# Tuning a minibinder against a bacterial ferredoxin

The target, a bacterial protein annotated as a ferredoxin, has a single phenylalanine in the sequence used here. It sits at one end of a largely helical site that mixes hydrophobic side chains with charged and polar ones.

Target sequence: MNHQATHTASRSLQACIQMCQDCHTTCLQTLSYCLTQGGEHTEKGHLTTLQDCADICQTSADFMLRESHLHQHTCQACAEICLHCAEHCSKMNDETMQRCADVCRQCAESCREMASMHH

Starting minibinder, 76 residues: VSLIEVLRDEVNEIIEEEDTDDPETIIENIPVLAFIIKIIRIISRMTGEPTPEARNVFSRAARSERRLLRKLERLL

Structure prediction before any mutation:
């Protein structure tokens, strides 16, 4: 095993963990915000998408923290779910929803990179 | 190899270990089963309806998780 490749993977892993934790937090805060707004912000599919994104981000971070052999697969799923969440948030034209969409896109990119890294 | 095939294979491996009373194995496997259940549920919401394979993997993972949780309660 290349020592430098292992060291680089650890830093990327730490960055992805932090990004997933940040996205988890953002999705839950955004869920709370949506509940205060009512209307389209409380459509069931939208709330469920925020909940699902928060859930998978926490799960991905946990698997990476435990060094689970499945962490690349959790990251694959997380990337897909975060992009779906970003699409949902982007449809709403307010600053809070756009910020959530941006965070979800950043998390999806980080998870996509982690899912494709060599072991 | 598709995500659902990876999840199916992992459930099969865990089920082959179900008769264990080793707490480390049980503790390691419960979060994996919970992840599998969660992912299939989320994907089904995104795509509208699970495939027969996804339904089967979900059912088997859920049954295995409940069994392992009961075992863990007895061991603690």
């Amino acid at each position: 095993m290349n020592h430098q490749a292992t060291h680089t993977a650890s830093r990327s892993l730490q960055a992805c963990i932090q990004m997933c934790q940040d996205c988890h937090t953002t999705c839950l805060q955004t869920l709370s915000y949506c509940l205060t707004q009512g209307g389209e912000h409380t459509e069931k599919g939208h709330l469920t998408t925020l909940q699902d994104c928060a859930d998978i981000c926490q799960t991905s971070a946990d698997f990476m923290l435990r060094e689970s052999h499945l962490h690349q697969h959790t990251c694959q799923a997380c990337a897909e779910i975060c992009l779906h969440c970003a699409e949902h948030c982007s449809k709403m034209n307010d600053e809070t929803m756009q910020r959530c969409a941006d965070v979800c896109r950043q998390c999806a990119e980080s998870c996509r990179e982690m899912a494709s890294m060599h072991h | 190899v598709s995500l659902i095939e990876v999840l199916r294979d992992e459930v099969n491996e865990i089920i082959e270990e179900e008769d264990t009373d080793d707490p480390e194995t049980i503790i390691e496997n419960i979060p994996v089963l919970a992840f599998i259940i969660k992912i299939i549920r989320i994907i089904s919401r995104m795509t509208g309806e699970p495939t027969p394979e996804a339904r089967n993997v979900f059912s088997r993972a859920a049954r295995s998780e409940r069994r392992l949780l009961r075992k863990l309660e007895r061991l603690l």

That phenylalanine is F63, and the site runs from there past the target's T59, I56 and A77 to D52, I81 and H84. The binder lays its second helix along this stretch, while its first helix meets the target's L70 and H73.

All structures here are computed, and every effect on binding is a judgment drawn from how a prediction model rates the interface, with nothing measured. Each trial makes a swap in the current lead, meaning the best design so far, and is compared with it.

## Trial 1: V to I at position 6

The binder's V6, in the first helix, rests against the target's H73. With isoleucine there, predicted affinity is essentially unchanged. I6 touches the same histidine, so the extra carbon seems to be accommodated without adding anything useful. The starting design remains the current lead.

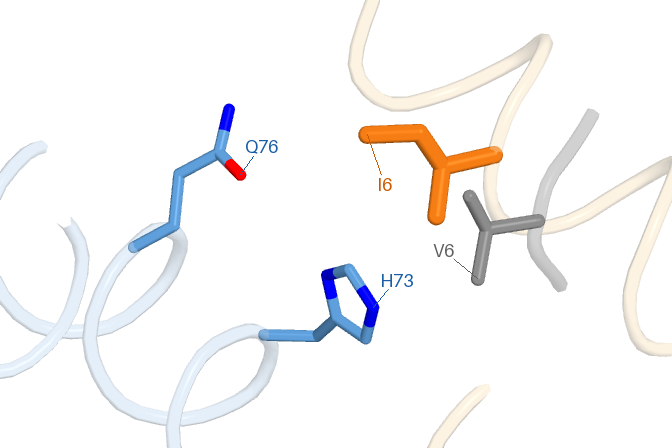
V to I at binder position 6 near the target's H73 and Q76, with the old side chain in gray, the new one in orange and target residues in blue. Throughout, dashed lines are the polar contacts of just the one model drawn; the text counts only contacts that most of the models share.

## Trial 2: I to L at position 42

I42, in the binder's second helix, lies against the target's D52 and I81. Leucine is disfavored by the calculation and is dropped. The model cannot place this variant reliably, so there are no new contacts to read. Because the two residues are isomers, the likely issue is shape: isoleucine branches closer to the backbone.

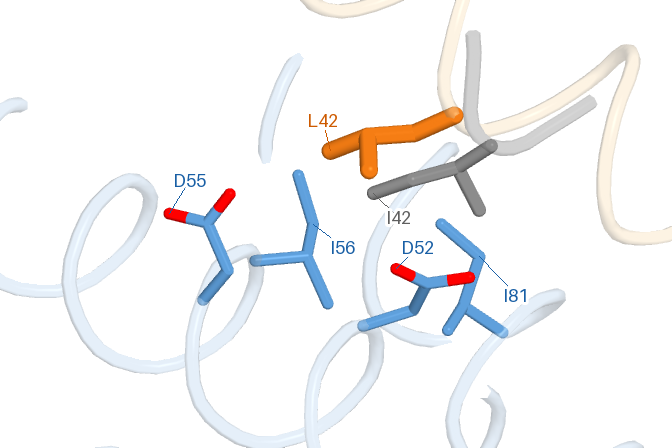
I to L at binder position 42, with the target's D52, D55, I56 and I81.

## Trial 3: F to Y at position 35

The ring of F35, also in the second helix, meets the target's T59, F63 and T74. Predicted affinity holds about steady with tyrosine. Y35 keeps T59 and F63 but loses T74, which suggests that a similar ring can do much the same job while its hydroxyl earns nothing. The current lead keeps F35.

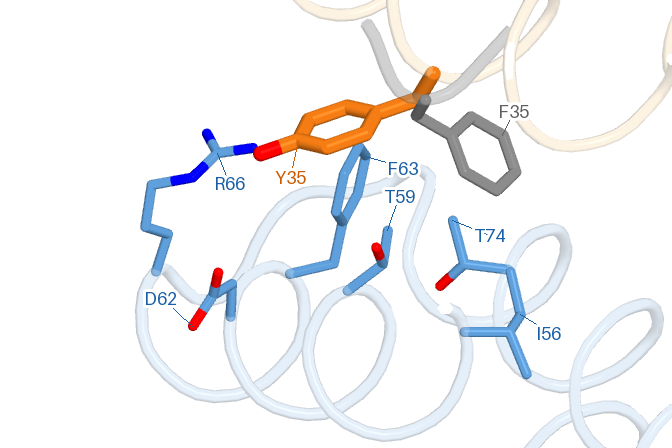
F to Y at binder position 35, amid the target's I56, T59, D62, F63, R66 and T74.

## Trial 4: R to M at position 45

Late in the second helix, the binder's R45 leans on the target's T48 and forms a salt bridge with D52. Predicted affinity falls with methionine, and the binding geometry becomes uncertain. Methionine is long and flexible but uncharged, so losing the pairing with D52 is the probable cost. R45 stays.

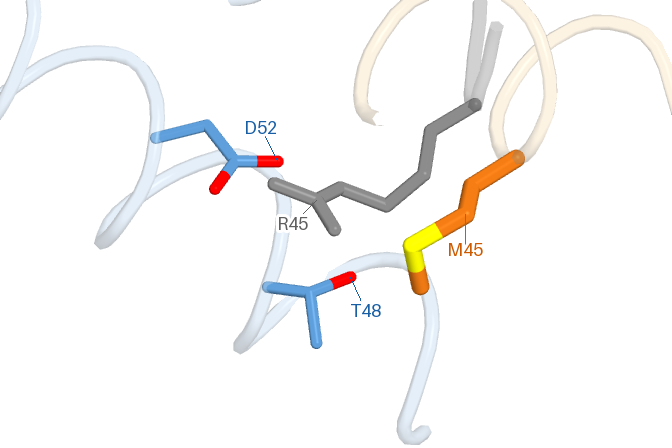
R to M at binder position 45, beside the target's T48 and D52.

## Trial 5: I to K at position 42

This swap puts a positive charge where I42 touches the target's D52 and I81. The variant is predicted to bind more weakly, with no dependable docked arrangement. Lysine could in principle pair with D52, but like leucine it lacks the shape that presumably suits I81. The swap is discarded.

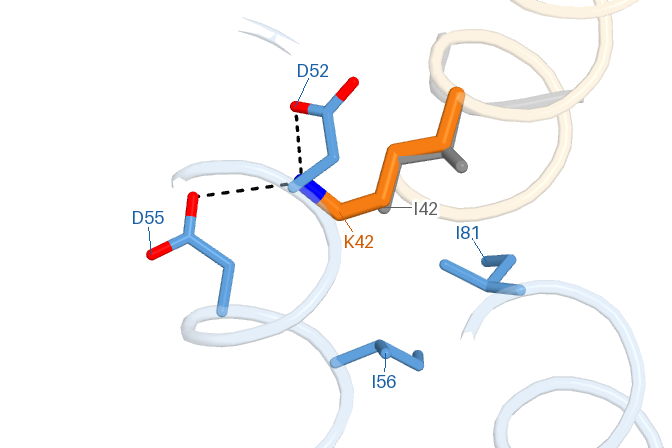
I to K at binder position 42, shown with the target's D52, D55, I56 and I81.

## Trial 6: F to W at position 35

Tryptophan brings a larger ring system to the spot where F35 contacts the target's T59, F63 and T74. Predicted affinity is lower, and the model does not settle on a trustworthy complex. Since tyrosine is tolerated, the fused rings are probably too wide for this space. F35 is retained.

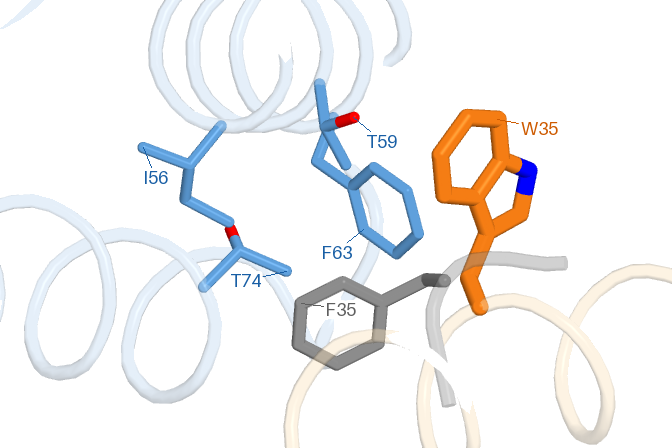
F to W at binder position 35, among the target's I56, T59, F63 and T74.

## Trial 7: L to F at position 3

Near the start of the first helix, the binder's L3 only grazes the target's H73 and A77. The calculation has no real preference between leucine and phenylalanine. F3 does settle against Q76 and A77, so added contact need not mean a better prediction. The current lead keeps L3.

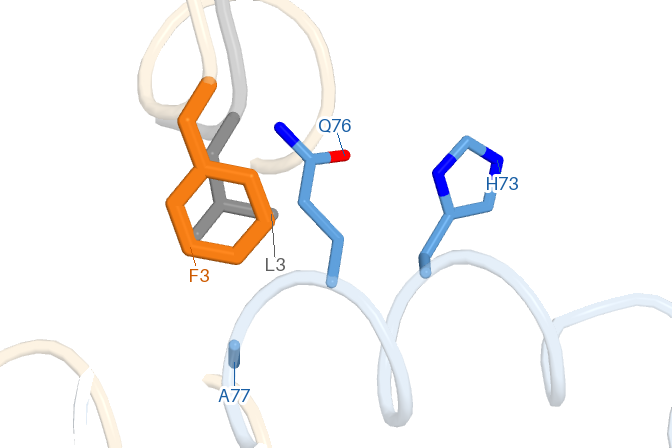
L to F at binder position 3, near the target's H73, Q76 and A77.

## Trial 8: I to E at position 42

Here a negative charge replaces I42, the neighbor of the target's D52 and I81. Predicted affinity falls sharply, and no credible placement emerges. Glutamate likely gives up isoleucine's fit, as leucine and lysine seem to, and adds repulsion from D52. That could explain why it fares worst of these. I42 stays.

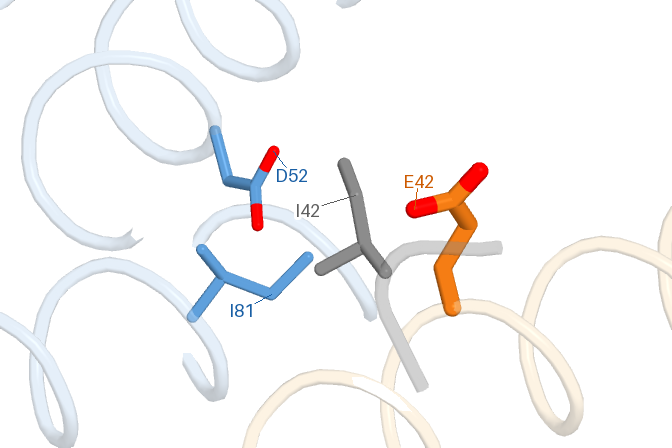
I to E at binder position 42, next to the target's D52 and I81.

## Trial 9: K to Y at position 38

K38, in the middle of the second helix, runs along the target's D55 and hydrogen bonds to T59. With tyrosine, predicted affinity decreases and the complex is poorly defined. A rigid, neutral ring probably cannot stand in for a slender chain that delivers a charged amine to these polar residues. The swap is set aside.

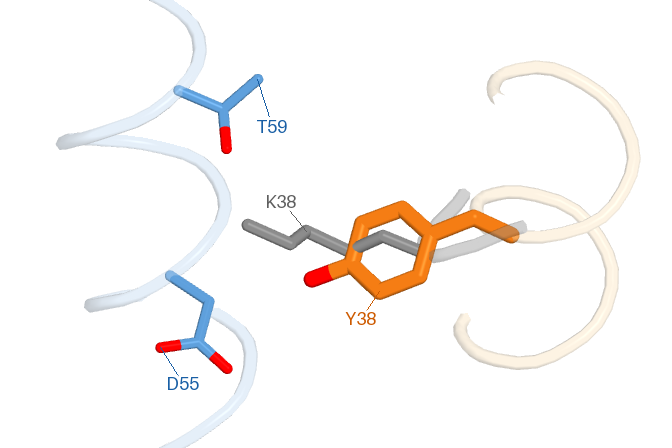
K to Y at binder position 38, with the target's D55 and T59.

## Trial 10: K to A at position 38

Alanine trims away most of the side chain that K38 extends toward the target's D55 and T59. The calculation disfavors it, again without a reliable binding arrangement. With both a bulky and a small replacement losing ground, lysine appears to make a real contribution. It remains in the current lead.

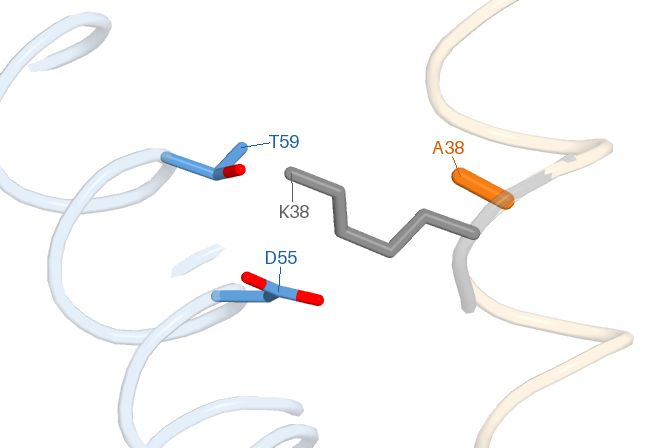
K to A at binder position 38, facing the target's D55 and T59.

## Trial 11: E to D at position 10

The binder's E10, in the first helix, sits against the target's L70. With the shorter aspartate, predicted affinity rises substantially, and this design becomes the current lead.

D10 trades the L70 contact for a hydrogen bond to the target's H73. Elsewhere, the backbone of the binder's V1 gains a hydrogen bond to Q76, and L3 now reaches E80. The charge is unchanged, so the likely explanation is geometric: a shorter acid meets the histidine well and lets the first helix seat better.

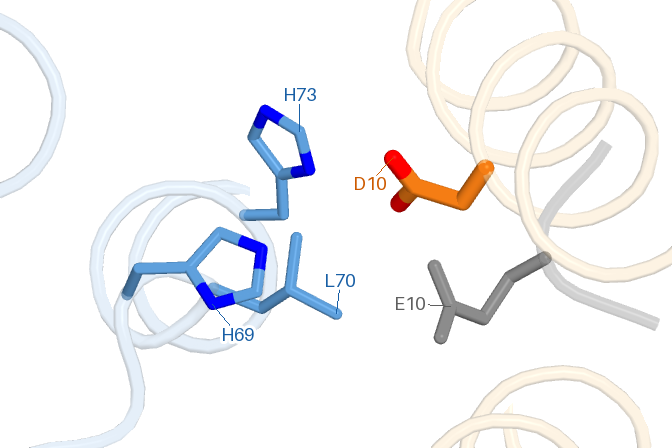
E to D at binder position 10, with the target's H69, L70 and H73.

## Trial 12: S to N at position 44

S44 lies in the binder's second helix and has no consistent contact with the target. Predicted affinity is lower with asparagine. N44 makes no lasting contact either, so the interface contacts do not explain the result. The current lead keeps S44.

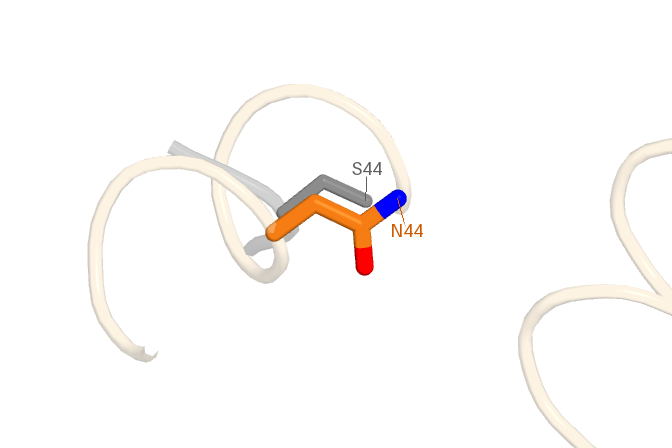
S to N at binder position 44, with no target residue close enough to be drawn.

## Trial 13: K to R at position 38

In the current lead, K38 lies along the target's D55, forms a salt bridge with it and hydrogen bonds to T59. The arginine version is predicted to bind more weakly. R38 keeps the bond to T59 but loses both interactions with D55. Together with tyrosine and alanine, this suggests that the position needs lysine's particular reach and compact tip as well as its charge. K38 stays.

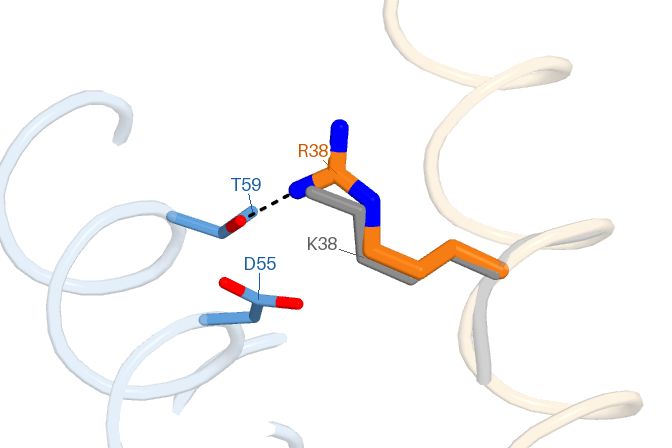
K to R at binder position 38, alongside the target's D55 and T59.

## Trial 14: I to T at position 39

I39, in the second helix, makes hydrophobic contact with the target's I56 and A77. Threonine is strongly favored by the calculation and joins D10 in the current lead.

T39 only brushes I56 and A77, but the binder's F35, one turn away, picks up H73 and regains T59, a contact missing from the previous lead. Isoleucine may have been propping the surfaces apart, with the smaller threonine letting the ring nestle in.

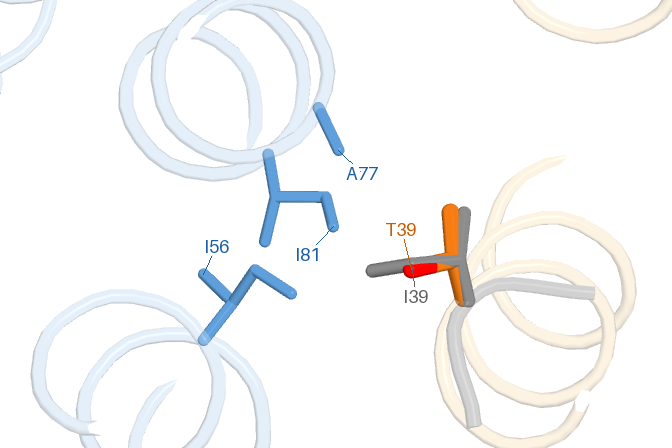
I to T at binder position 39, near the target's I56, A77 and I81.

## Trial 15: F to A at position 35

F35 now touches the target's I56, T59, F63, H73, T74 and A77. When it is cut back to alanine, predicted affinity decreases steeply and the model has no convincing placement for the binder. A methyl group presumably leaves this space empty. With tyrosine tolerated and tryptophan disfavored earlier, a single aromatic ring looks like the best fit, and F35 is kept.

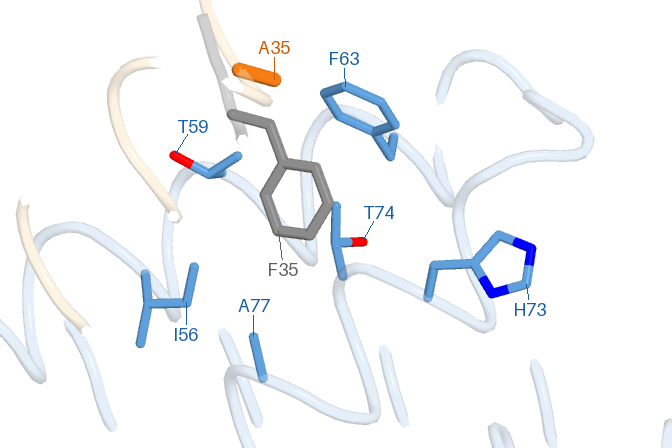
F to A at binder position 35, surrounded by the target's I56, T59, F63, H73, T74 and A77.

## Trial 16: P to Q at position 31

P31, early in the second helix, makes only glancing contact with the target's F63 and R66. Predicted affinity increases with glutamine, and the swap enters the current lead.

Q31 lies against R66 and hydrogen bonds to it. The binder's E28 also gains a salt bridge with R66 and a hydrogen bond to the target's S68. Glutamine offers an acceptor that proline's side chain lacks, and removing proline may also relax the helix enough to bring E28 into range.

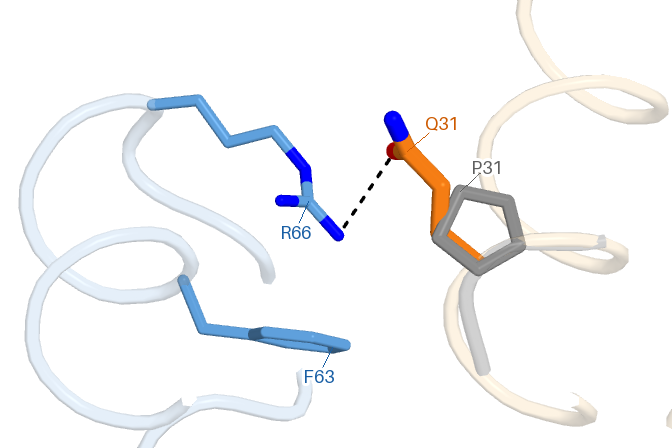
P to Q at binder position 31, with the target's F63 and R66.

## What the predictions favor against this target

The best design overall carries D10, Q31 and T39. Its predicted affinity is much higher than that of the start, and its interface is modelled with confidence.

Final sequence: VSLIEVLRDDVNEIIEEEDTDDPETIIENIQVLAFIIKTIRIISRMTGEPTPEARNVFSRAARSERRLLRKLERLL

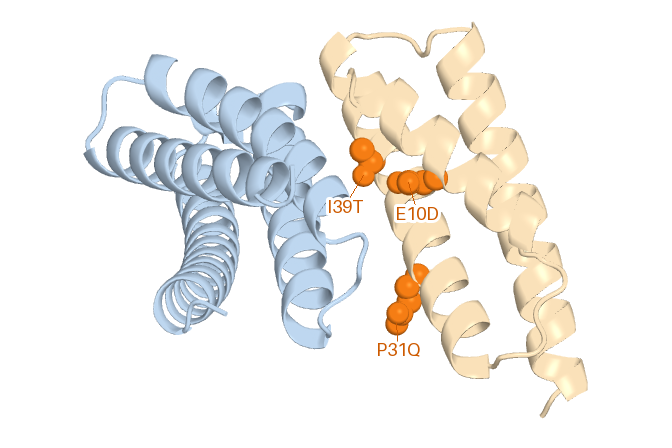
The whole final complex, with the target in pale blue, the binder in pale orange and the side chains that differ from the start as orange spheres.

At the core, the predictions favor a single aromatic ring at binder position 35, against the target's T59, F63 and their neighbors, with threonine preferred over the bulkier isoleucine at 39. Position 42 does best with isoleucine against the target's I81. The binder's V6, V32 and M46 add hydrophobic contact, though 32 and 46 are untested.

Around that core, the calculation prefers closely matched polar partners: lysine at 38 for the target's D55 and T59, arginine at 45 for D52, aspartate at 10 for H73, and glutamine at 31 for R66, supported by E28.

The swaps to avoid, by these predictions, are alanine or tryptophan at 35, leucine or a charge at 42 (especially glutamate), tyrosine, alanine or arginine at 38, methionine at 45 and asparagine at 44. The added bulk tried at 3 and 6 brings no predicted gain. Side-chain length and shape appear to count as much as chemical class here, so even conservative swaps deserve checking.